Researcher: The target is the Pcc1-like subunit of the KEOPS complex from Euryarchaeota archaeon, and the sequence may be one domain of it. KEOPS helps install the t6A modification on transfer RNA. The binder is a nanobody, and residues are numbered sequentially along each chain.
Target sequence: MQKAFLEFHHPRADVIERALKPESAEPMPKTSVRISKDGDRITLDIESQDMNGLRAAINSYLRWIDMTVRITDRIGE
Starting nanobody: QVQLQESGGGLVQAGGSLRLSCTASGRPSSDYAVGWFRQAPGKDREFVAAINLPDGRADNAGSVKGRFTISRDNAKNTVYLQMNSLKPEDTAVYYCAAAESGSFALFFIYMYWGQGTQVTVSS

Here is the predicted structure of the unmutated complex.
């Protein structure tokens, strides 16, 4: 089992966590993702049966986080 | 490739203290972070604390703020977690993990894991 833990901070962490949760509910073969929040900290606990699945999940979530942060920042203007 | 080894776990009474150590070998660069994580039986793995090794800036989970202190000794390639005022709810396997802080701006990706050390806090 391959494991990664992603961690970042955002002042609108509540909005970002809510936006990411529907994506984490989508099944990815051999891969699980759990998202949580502690204050401004957002964490993603990622497990996959192999390194390729782990890296694919990391890349997908980094792309989704980037988009979500950009949208959240624009709305708060 | 970074390899990590934890030590310092054990059995301690509530209110007591323990210090965990995480020693790294094979570290490739000066820009990385070390985090402590824990997992109790039947619970999800949770973030405990992290330290950025170049500048020593530390961050703690809300549940351990004021009780746990993360620190570093770069000369020994070692990170410590000082755990004070321990409670039975702190019982877990504690893992250290390493992330390269320069991999993605604003994100830490912990992919290099130790094997874990058991901490048991009895009431």
């Amino acid at each position: 089992m391959q494991k990664a833990f992603l961690e970042f901070h955002h002042p609108r962490a509540d909005v970002i966590e809510r936006a990411l949760k529907p994506e984490s509910a989508e099944p990815m073969p051999k891969t699980s993702v759990r998202i949580s929040k502690d204050g401004d900290r957002i964490t993603l606990d990622i497990e996959s049966q192999d390194m390729n699945g782990l890296r694919a999940a990391i890349n997908s979530y980094l792309r989704w986080i980037d988009m979500t942060v950009r949208i959240t920042d624009r709305i708060g203007e | 490739q970074v390899q990590l080894q934890e030590s310092g776990g054990g059995l301690v009474q509530a209110g007591g203290s323990l210090r965990l150590s995480c020693t790294a070998s094979g570290r490739p660069s000066s820009d990385y972070a070390v985090g402590w994580f824990r997992q109790a039986p039947g619970k999800d793995r949770e973030f405990v604390a992290a330290i950025n090794l170049p500048d020593g800036r530390a961050d703690n989970a809300g549940s351990v703020k004021g009780r746990f202190t993360i620190s570093r000794d770069n000369a020994k390639n070692t990170v410590y977690l000082q755990m004070n005022s321990l409670k039975p709810e702190d019982t877990a396997v504690y893992y250290c993990a390493a992330a390269e802080s320069g991999s993605f701006a604003l994100f830490f990706i912990y992919m290099y894991w130790g094997q874990g050390t058991q901490v048991t806090v009895s009431s």
Where does the nanobody sit?

Modeller: On a mixed surface of the target. One part is a strand running from Lys3 to His9, flanked by strand residues such as Arg34, Asp38, Arg41 and Asp45. The other is a greasy helical face that includes Met51, Leu54, Ile58, Leu62 and Ile65. The nanobody's CDR3 lies across both: its Phe108 and Tyr110 pair backbone to backbone with target Glu7 and Phe5, while Phe104, Phe107, Ile109 and Met111 offer hydrophobic side chains. Its framework adds salt bridges from Asp44 to target Arg34 and from Arg45 to target Asp45.

Researcher: How firm is any of this?

Modeller: Nobody has measured binding here; the structures and the effects of every swap come from a structure prediction model. Each step is compared with the parent, meaning the best-ranked design so far.

Researcher: Begin in CDR3 with p.Ile109Leu, one aliphatic residue for another.

Modeller: It ranks far worse, so the starting design remains the parent. Ile109 sits against target Leu6 and Ile58, bridging strand and helix. With Leu109 the model no longer places the nanobody reliably. The two side chains are equally greasy and similar in size, so the contacts don't explain so large a drop.

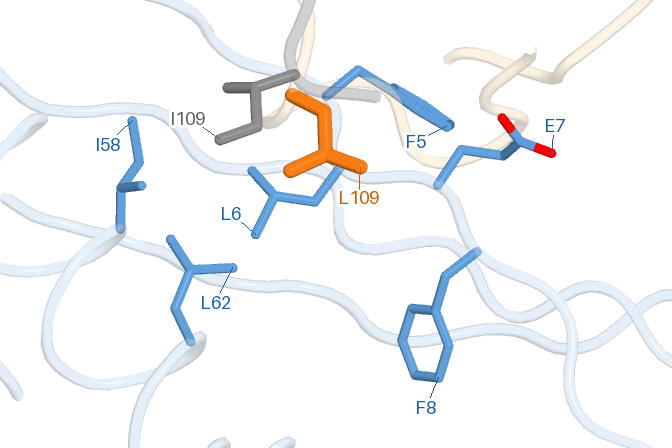
p.Ile109Leu laid onto the parent's pose, with the old side chain gray, the new one orange and target residues including Leu6, Ile58 and Leu62 blue. Dashes in these pictures mark polar contacts in a single prediction; the description keeps to bonds found in a majority of the models.

Researcher: Next, p.Phe107Asn, also in CDR3.

Modeller: This swap is predicted to impair binding, and the parent stays. Phe107 nestles against target Phe8, Leu62 and Ile65. Asn107 loses the two helix residues and only grazes Glu7 and Phe8. A likely reason is that a small, polar side chain is a poor substitute for a large hydrophobic one here.

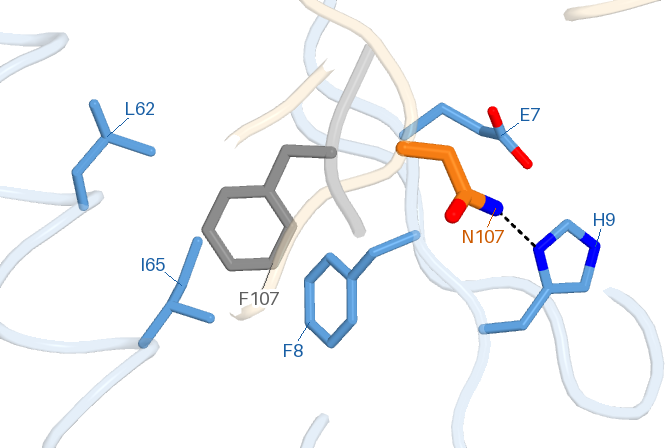
p.Phe107Asn near target residues Glu7, Phe8, His9, Leu62 and Ile65.

Researcher: What about a pair, p.Phe104Trp with p.Phe107Pro?

Modeller: The modelled interface deteriorates badly, and the parent is kept. Phe104 had rested on target Leu62, and Phe107 on Phe8, Leu62 and Ile65; the double variant has no dependable placement. Proline is smaller than phenylalanine and may leave the greasy patch poorly covered, but the pair cannot show which swap does the damage.

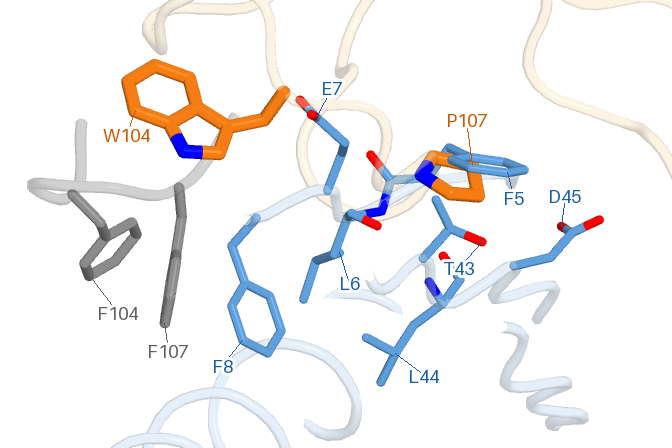
p.Phe104Trp and p.Phe107Pro laid onto the parent's pose, near target residues including Phe5, Leu6, Glu7 and Phe8.

Researcher: Further along CDR3, take p.Tyr110Val and p.Met111Leu together.

Modeller: The variant is expected to be a much weaker binder, so it is not carried forward. Tyr110 pairs with target Phe5 through the backbone and also covers it with its side chain, while Met111 lies against Met51 and Ile58. Neither arrangement is recovered with confidence. Losing the aromatic ring at 110 may contribute, though the two effects cannot be separated.

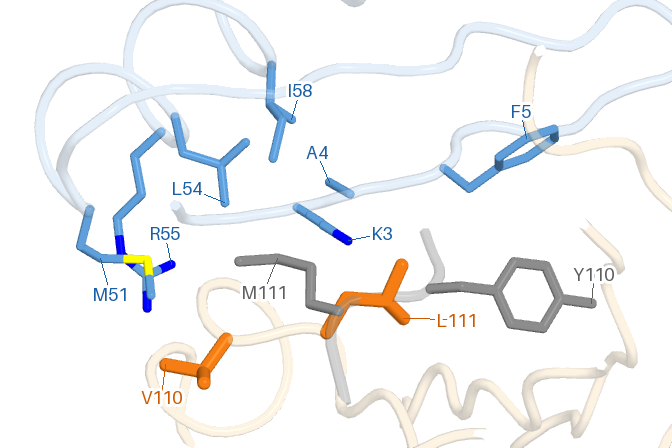
p.Tyr110Val and p.Met111Leu laid onto the parent's pose, near target residues including Phe5, Met51, Leu54 and Ile58.

Researcher: Back to position 107, with an acid: p.Phe107Asp.

Modeller: Binding is predicted to diminish sharply, and the parent is unchanged. Phe107's contacts with target Phe8, Leu62 and Ile65 give way to an unreliable placement. A negative charge is probably unwelcome against such a hydrophobic patch.

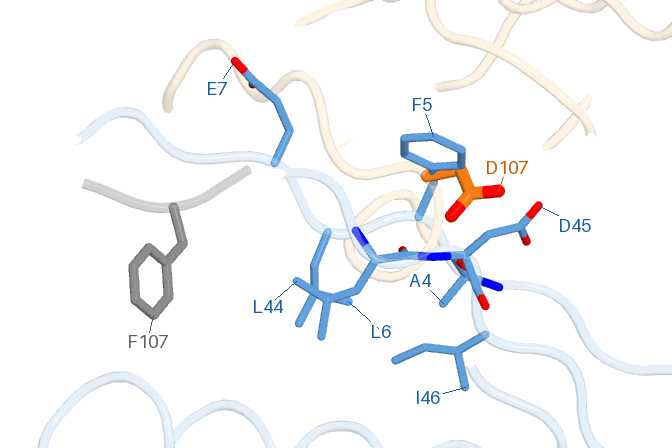
p.Phe107Asp laid onto the parent's pose, near target residues including Phe5, Leu6 and Glu7.

Researcher: Consider p.Phe108Asn together with p.Met111Ala.

Modeller: This double variant ranks worse, so the parent holds. Asn108 keeps the backbone pairing with target Glu7 and even adds a hydrogen bond to that residue. Ala111, however, loses Met111's hold on Met51 and Ile58. The shorter side chain at 111 is the more obvious loss, but that is an inference from a pair.

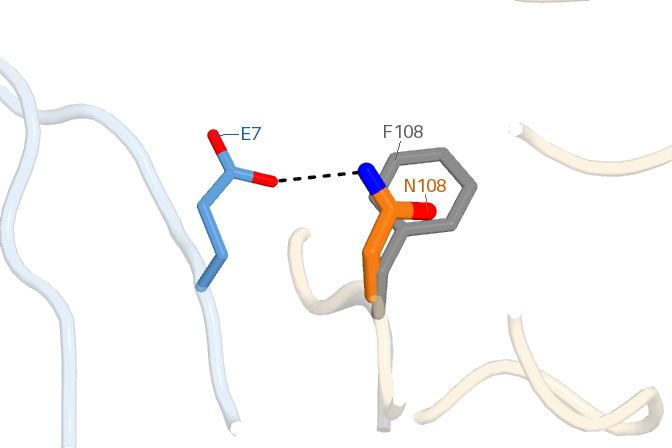
p.Phe108Asn beside target residue Glu7.

Researcher: Now a larger aromatic at 107: p.Phe107Trp.

Modeller: It is predicted to impair binding severely, and the parent remains. Phe107 fits against Phe8, Leu62 and Ile65 of the target, but Trp107 yields no trustworthy arrangement. Tryptophan is both hydrophobic and aromatic, so its extra bulk is the likelier problem.

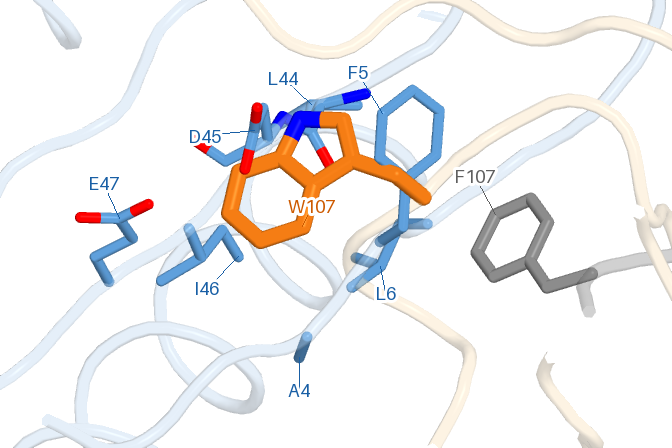
p.Phe107Trp laid onto the parent's pose, near target residues including Phe5, Leu6 and Asp45.

Researcher: Let me bring in CDR1: p.Ala33Arg, alongside p.Phe108Leu in CDR3.

Modeller: The modelled interface improves, and this double variant becomes the parent. Ala33 had no lasting contact with the target, whereas Arg33 forms a salt bridge with Glu7. Leu108 retains the backbone pairing with Glu7 and rests its side chain there too. Nearby, Tyr110 gains a hydrogen bond to Glu7 and Met111 reaches Leu54, while Asp59 gives up its hydrogen bond to His9. Arginine's positive charge plausibly suits acidic Glu7, but the gain belongs to the pair.

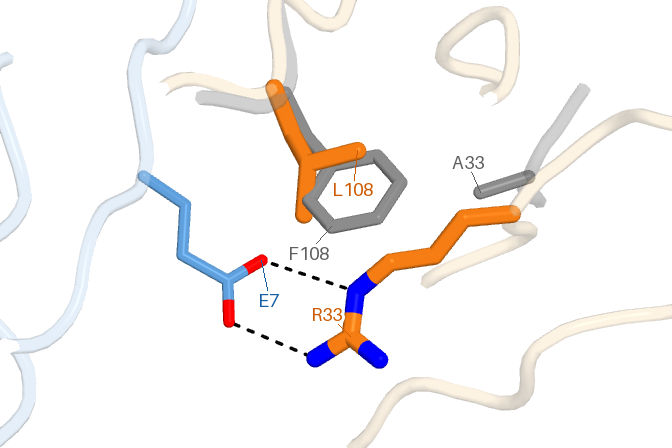
p.Ala33Arg and p.Phe108Leu beside target residue Glu7.

Researcher: On that background, try p.Phe104Ala plus p.Ile109Glu.

Modeller: The result ranks far worse, leaving the parent in place. Phe104's contact with target Leu62 and Ile109's with Leu6 and Ile58 are no longer modelled with any confidence. Placing a charge at 109, between hydrophobic neighbours, is a plausible cause, although the loss of the ring at 104 could matter as well.

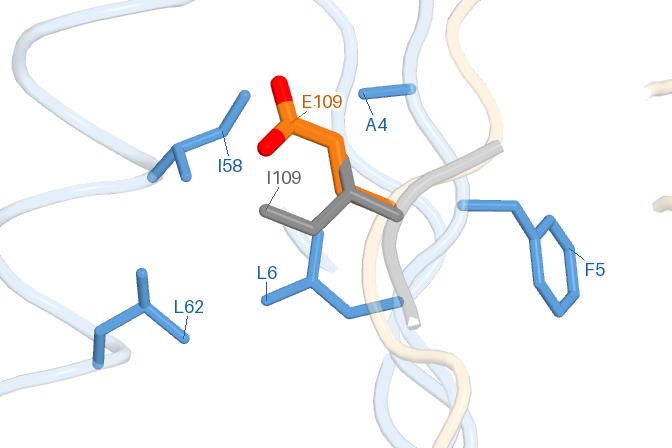
p.Ile109Glu laid onto the parent's pose, near target residues including Leu6, Ile58 and Leu62.

Researcher: A subtle one: p.Tyr110Phe, which removes only a hydroxyl.

Modeller: The variant is expected to be a far weaker binder, and the parent stands. Phe110 preserves the backbone pairing with target Phe5 and the side-chain contact with Phe5 and Glu7, but the hydrogen bond to Glu7 disappears. Elsewhere Met111 exchanges Leu54 for Met51, and Trp113 gains a hydrogen bond to the backbone of Lys3. The missing polar group is the natural suspect, yet the drop looks larger than these contacts readily explain.

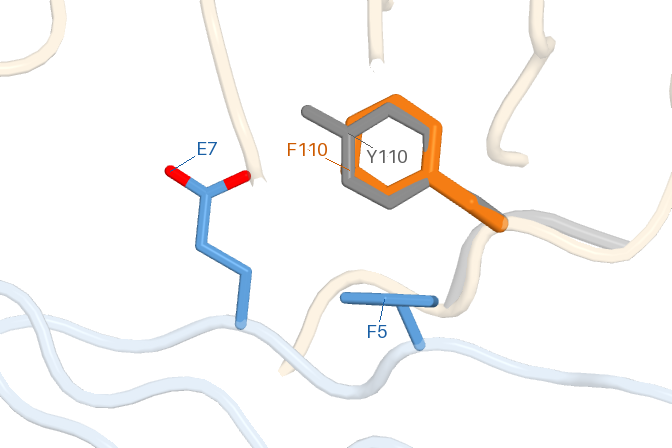
p.Tyr110Phe near target residues Phe5 and Glu7.

Researcher: And p.Leu106Tyr, earlier in CDR3?

Modeller: Predicted binding is essentially unchanged, so the parent is retained. Leu106 makes only slight contact with target Glu7 and Phe8; Tyr106 turns to Val69 instead. One modest contact seems to replace another.

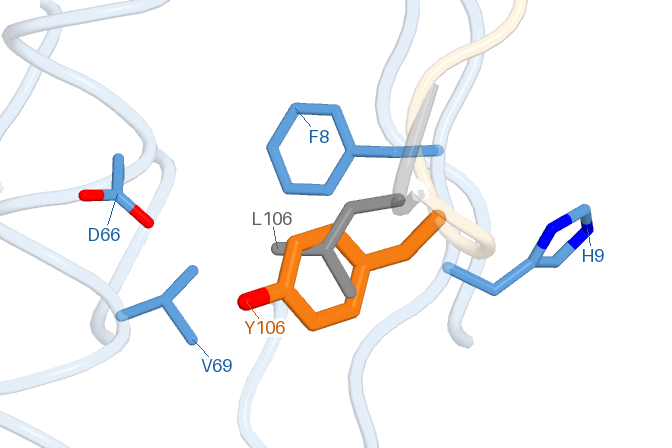
p.Leu106Tyr near target residues Phe8, His9, Asp66 and Val69.

Researcher: Then p.Phe107Met with p.Ile109Ser.

Modeller: Together they are predicted to diminish binding drastically, and the parent does not change. The contacts of Phe107 with target Phe8, Leu62 and Ile65, and of Ile109 with Leu6 and Ile58, lose their dependable modelling. Serine is small and polar, a doubtful replacement for isoleucine between greasy residues, but this step does not isolate it.

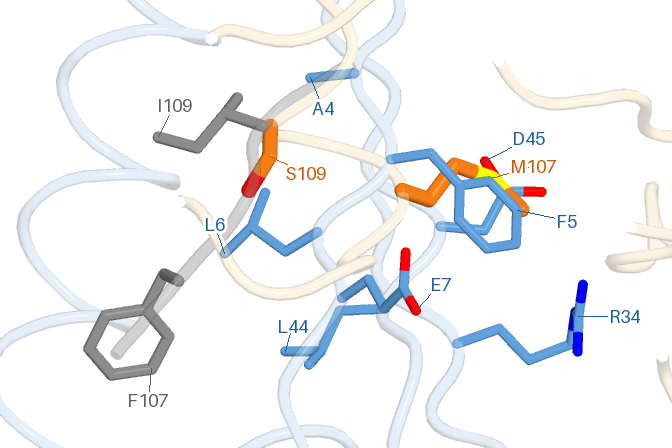
p.Phe107Met and p.Ile109Ser laid onto the parent's pose, near target residues including Phe5, Leu6, Glu7 and Arg34.

Researcher: Now p.Asp59Asn in CDR2, paired with p.Leu108Val.

Modeller: This pair ranks about level with the parent, which is kept. Asp59 lies close to target Glu7, a like charge; Asn59 removes that charge and touches Arg41 lightly. Val108 maintains the backbone pairing with Glu7 but loses the side-chain contact, while Trp113 gains a hydrogen bond to Lys3's backbone. Relief of repulsion at 59 may offset the smaller side chain at 108.

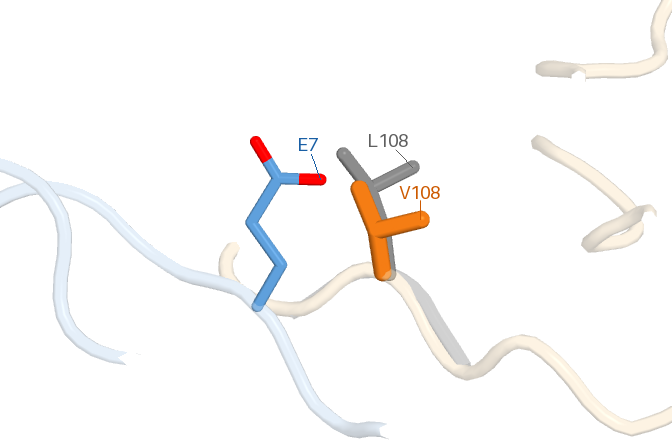
p.Leu108Val beside target residue Glu7.

Researcher: How about p.Phe107Met with p.Ile109Leu?

Modeller: The modelled interface deteriorates greatly, so nothing is carried forward. As in the serine pair, the placement of 107 against Phe8, Leu62 and Ile65 and of 109 against Leu6 and Ile58 becomes unreliable. Leu109 also fails without Met107, which points towards position 109, though the contacts again give no reason why leucine should be so poor there.

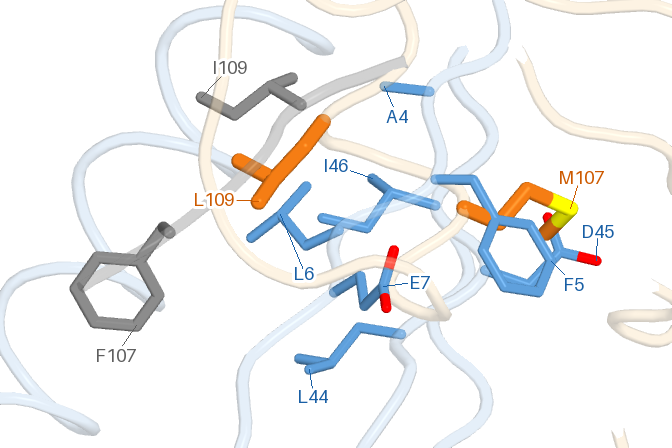
p.Phe107Met and p.Ile109Leu laid onto the parent's pose, near target residues including Phe5, Leu6 and Glu7.

Researcher: Keep Ile109 this time, and combine p.Phe107Met with p.Leu108Phe, which restores the starting residue at 108.

Modeller: The combination is predicted to improve binding and becomes the parent. Met107 keeps target Phe8, Leu62 and Ile65 and adds Leu6. Phe108 holds the same backbone pairing and side-chain contact with Glu7 as Leu108 did. Around them, Phe47 reaches Glu7, Ile109 reaches Leu62, and Trp113 hydrogen-bonds to Lys3's backbone, while Met111 lets go of Leu54. Methionine's long hydrophobic side chain seems well matched to this patch, but the benefit is shared by the pair.

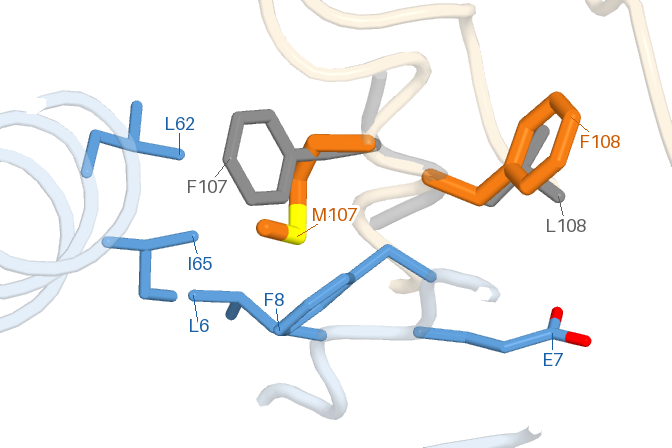
p.Phe107Met and p.Leu108Phe near target residues Leu6, Glu7, Phe8, Leu62 and Ile65.

Researcher: What does p.Phe104Tyr do?

Modeller: Hardly anything: the variant ranks about the same, and the parent is retained. Phe104 and Tyr104 both lie against target Leu62 and Asp66. The aromatic ring is common to both, and the added hydroxyl brings no new contact.

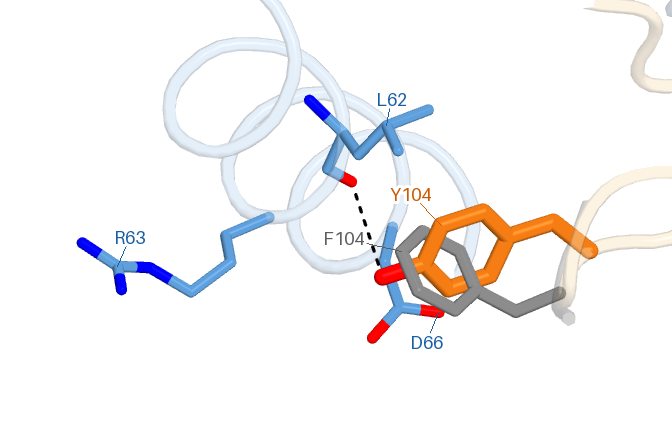
p.Phe104Tyr near target residues Leu62, Arg63 and Asp66.

Researcher: Return to 106, stripping the side chain away: p.Leu106Gly.

Modeller: This single swap is predicted to boost binding, and it is taken into the parent. Neither residue does much directly: Leu106 brushes Glu7 and Phe8, and Gly106 brushes those and His9. Met111 regains Met51 and Trp113 settles against Lys3. Glycine's small size may let the loop adjust, but the contacts explain the gain only in part.

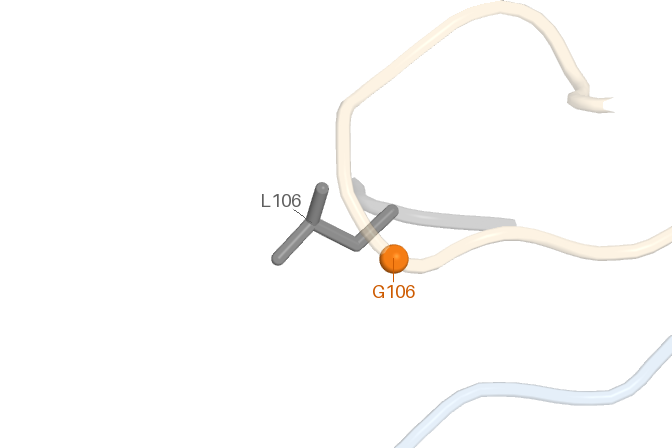
p.Leu106Gly, with no target residue close enough to be drawn.

Researcher: Two acids next: p.Tyr110Asp and p.Met111Glu.

Modeller: They rank far worse, so the parent stays. Tyr110 had paired with Phe5 and hydrogen-bonded to Glu7, and Met111 had covered Met51 and Ile58; none of this is modelled reliably any more. Added negative charge close to acidic Glu7 is a probable liability, with the two swaps inseparable.

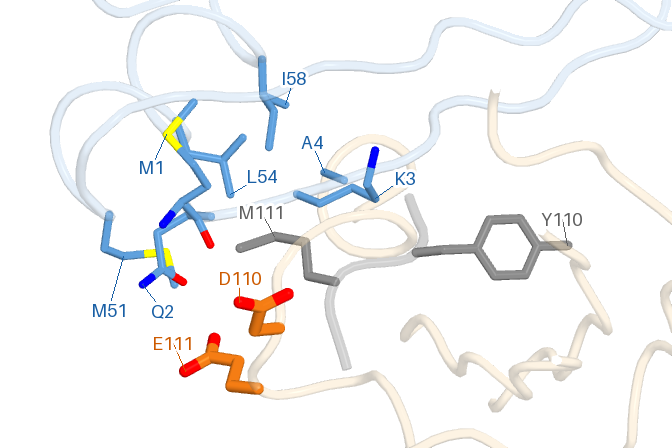
p.Tyr110Asp and p.Met111Glu laid onto the parent's pose, near target residues including Lys3, Met51, Leu54 and Ile58.

Researcher: And basic residues, p.Arg33Lys with p.Tyr110Arg?

Modeller: Binding is predicted to be severely impaired, and the parent is unchanged. Arg33's salt bridge with Glu7 and Tyr110's contacts with Phe5 and Glu7 all lose their confident placement. Lysine keeps the positive charge at 33, so the lost tyrosine ring may weigh more, but the pair leaves that open.

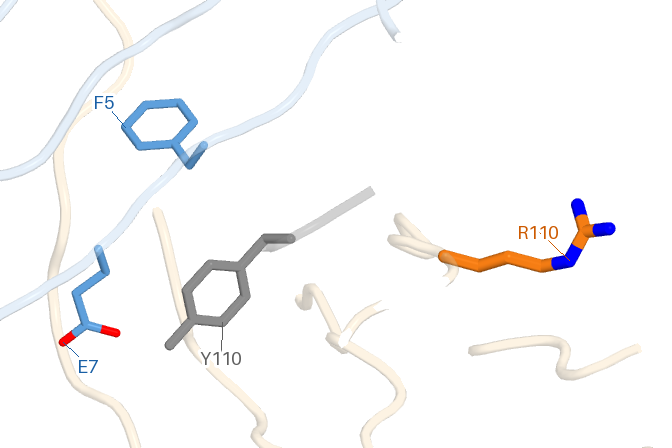
p.Tyr110Arg near target residues Phe5 and Glu7, laid onto the parent's pose.

Researcher: Which design comes out on top overall?

Modeller: The one carrying p.Ala33Arg, p.Leu106Gly and p.Phe107Met relative to the start, with Phe108 back in place. It ranks far better than the starting design, and its interface is modelled with confidence.
Best-ranked design: QVQLQESGGGLVQAGGSLRLSCTASGRPSSDYRVGWFRQAPGKDREFVAAINLPDGRADNAGSVKGRFTISRDNAKNTVYLQMNSLKPEDTAVYYCAAAESGSFAGMFIYMYWGQGTQVTVSS

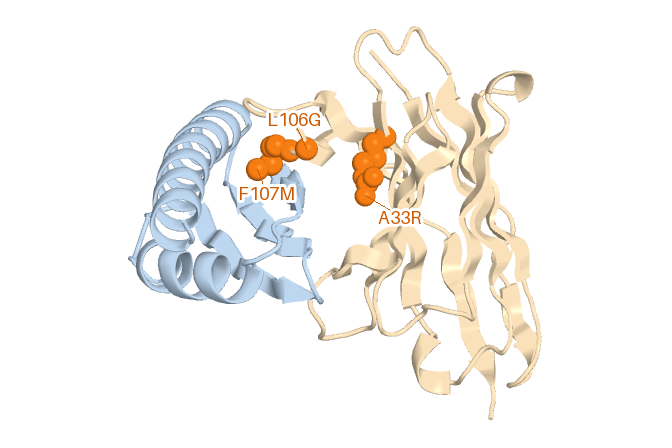
The whole complex, with the target pale blue, the binder pale orange and the side chains that differ from the start shown as orange spheres.

Researcher: So what does this target want from a binder?

Modeller: The predictions favor a CDR3 that pairs with the target's edge strand at Phe5 and Glu7 while pressing hydrophobic side chains towards the helix. Position 109 is the strictest: isoleucine sits between Leu6 and Ile58, and every design without it falls sharply, even with leucine alone. Position 110 wants tyrosine, since removing just its hydroxyl is costly and every other replacement there fails in a pair.

At 107, a hydrophobic side chain of moderate size is favored. Phenylalanine serves and methionine appears in the better design, whereas asparagine, aspartate and tryptophan each do worse alone. Met111 looks valuable against Met51 and Ile58, though it is only ever changed alongside another residue.

Some positions are more forgiving. Tyrosine matches phenylalanine at 104, while tryptophan and alanine there are tried only within failing pairs. Position 108 accommodates several side chains as long as its backbone keeps pairing with Glu7, and 106 does best with glycine. At 33, arginine offers a positive charge to Glu7, a promising feature whose own contribution is not isolated.

What to avoid, then, is acid against the greasy patch or near Glu7, excess bulk at 107, and any disturbance of Ile109 or Tyr110. The framework contacts to Arg34 and Asp45 are present throughout but never tested, so their importance remains an assumption.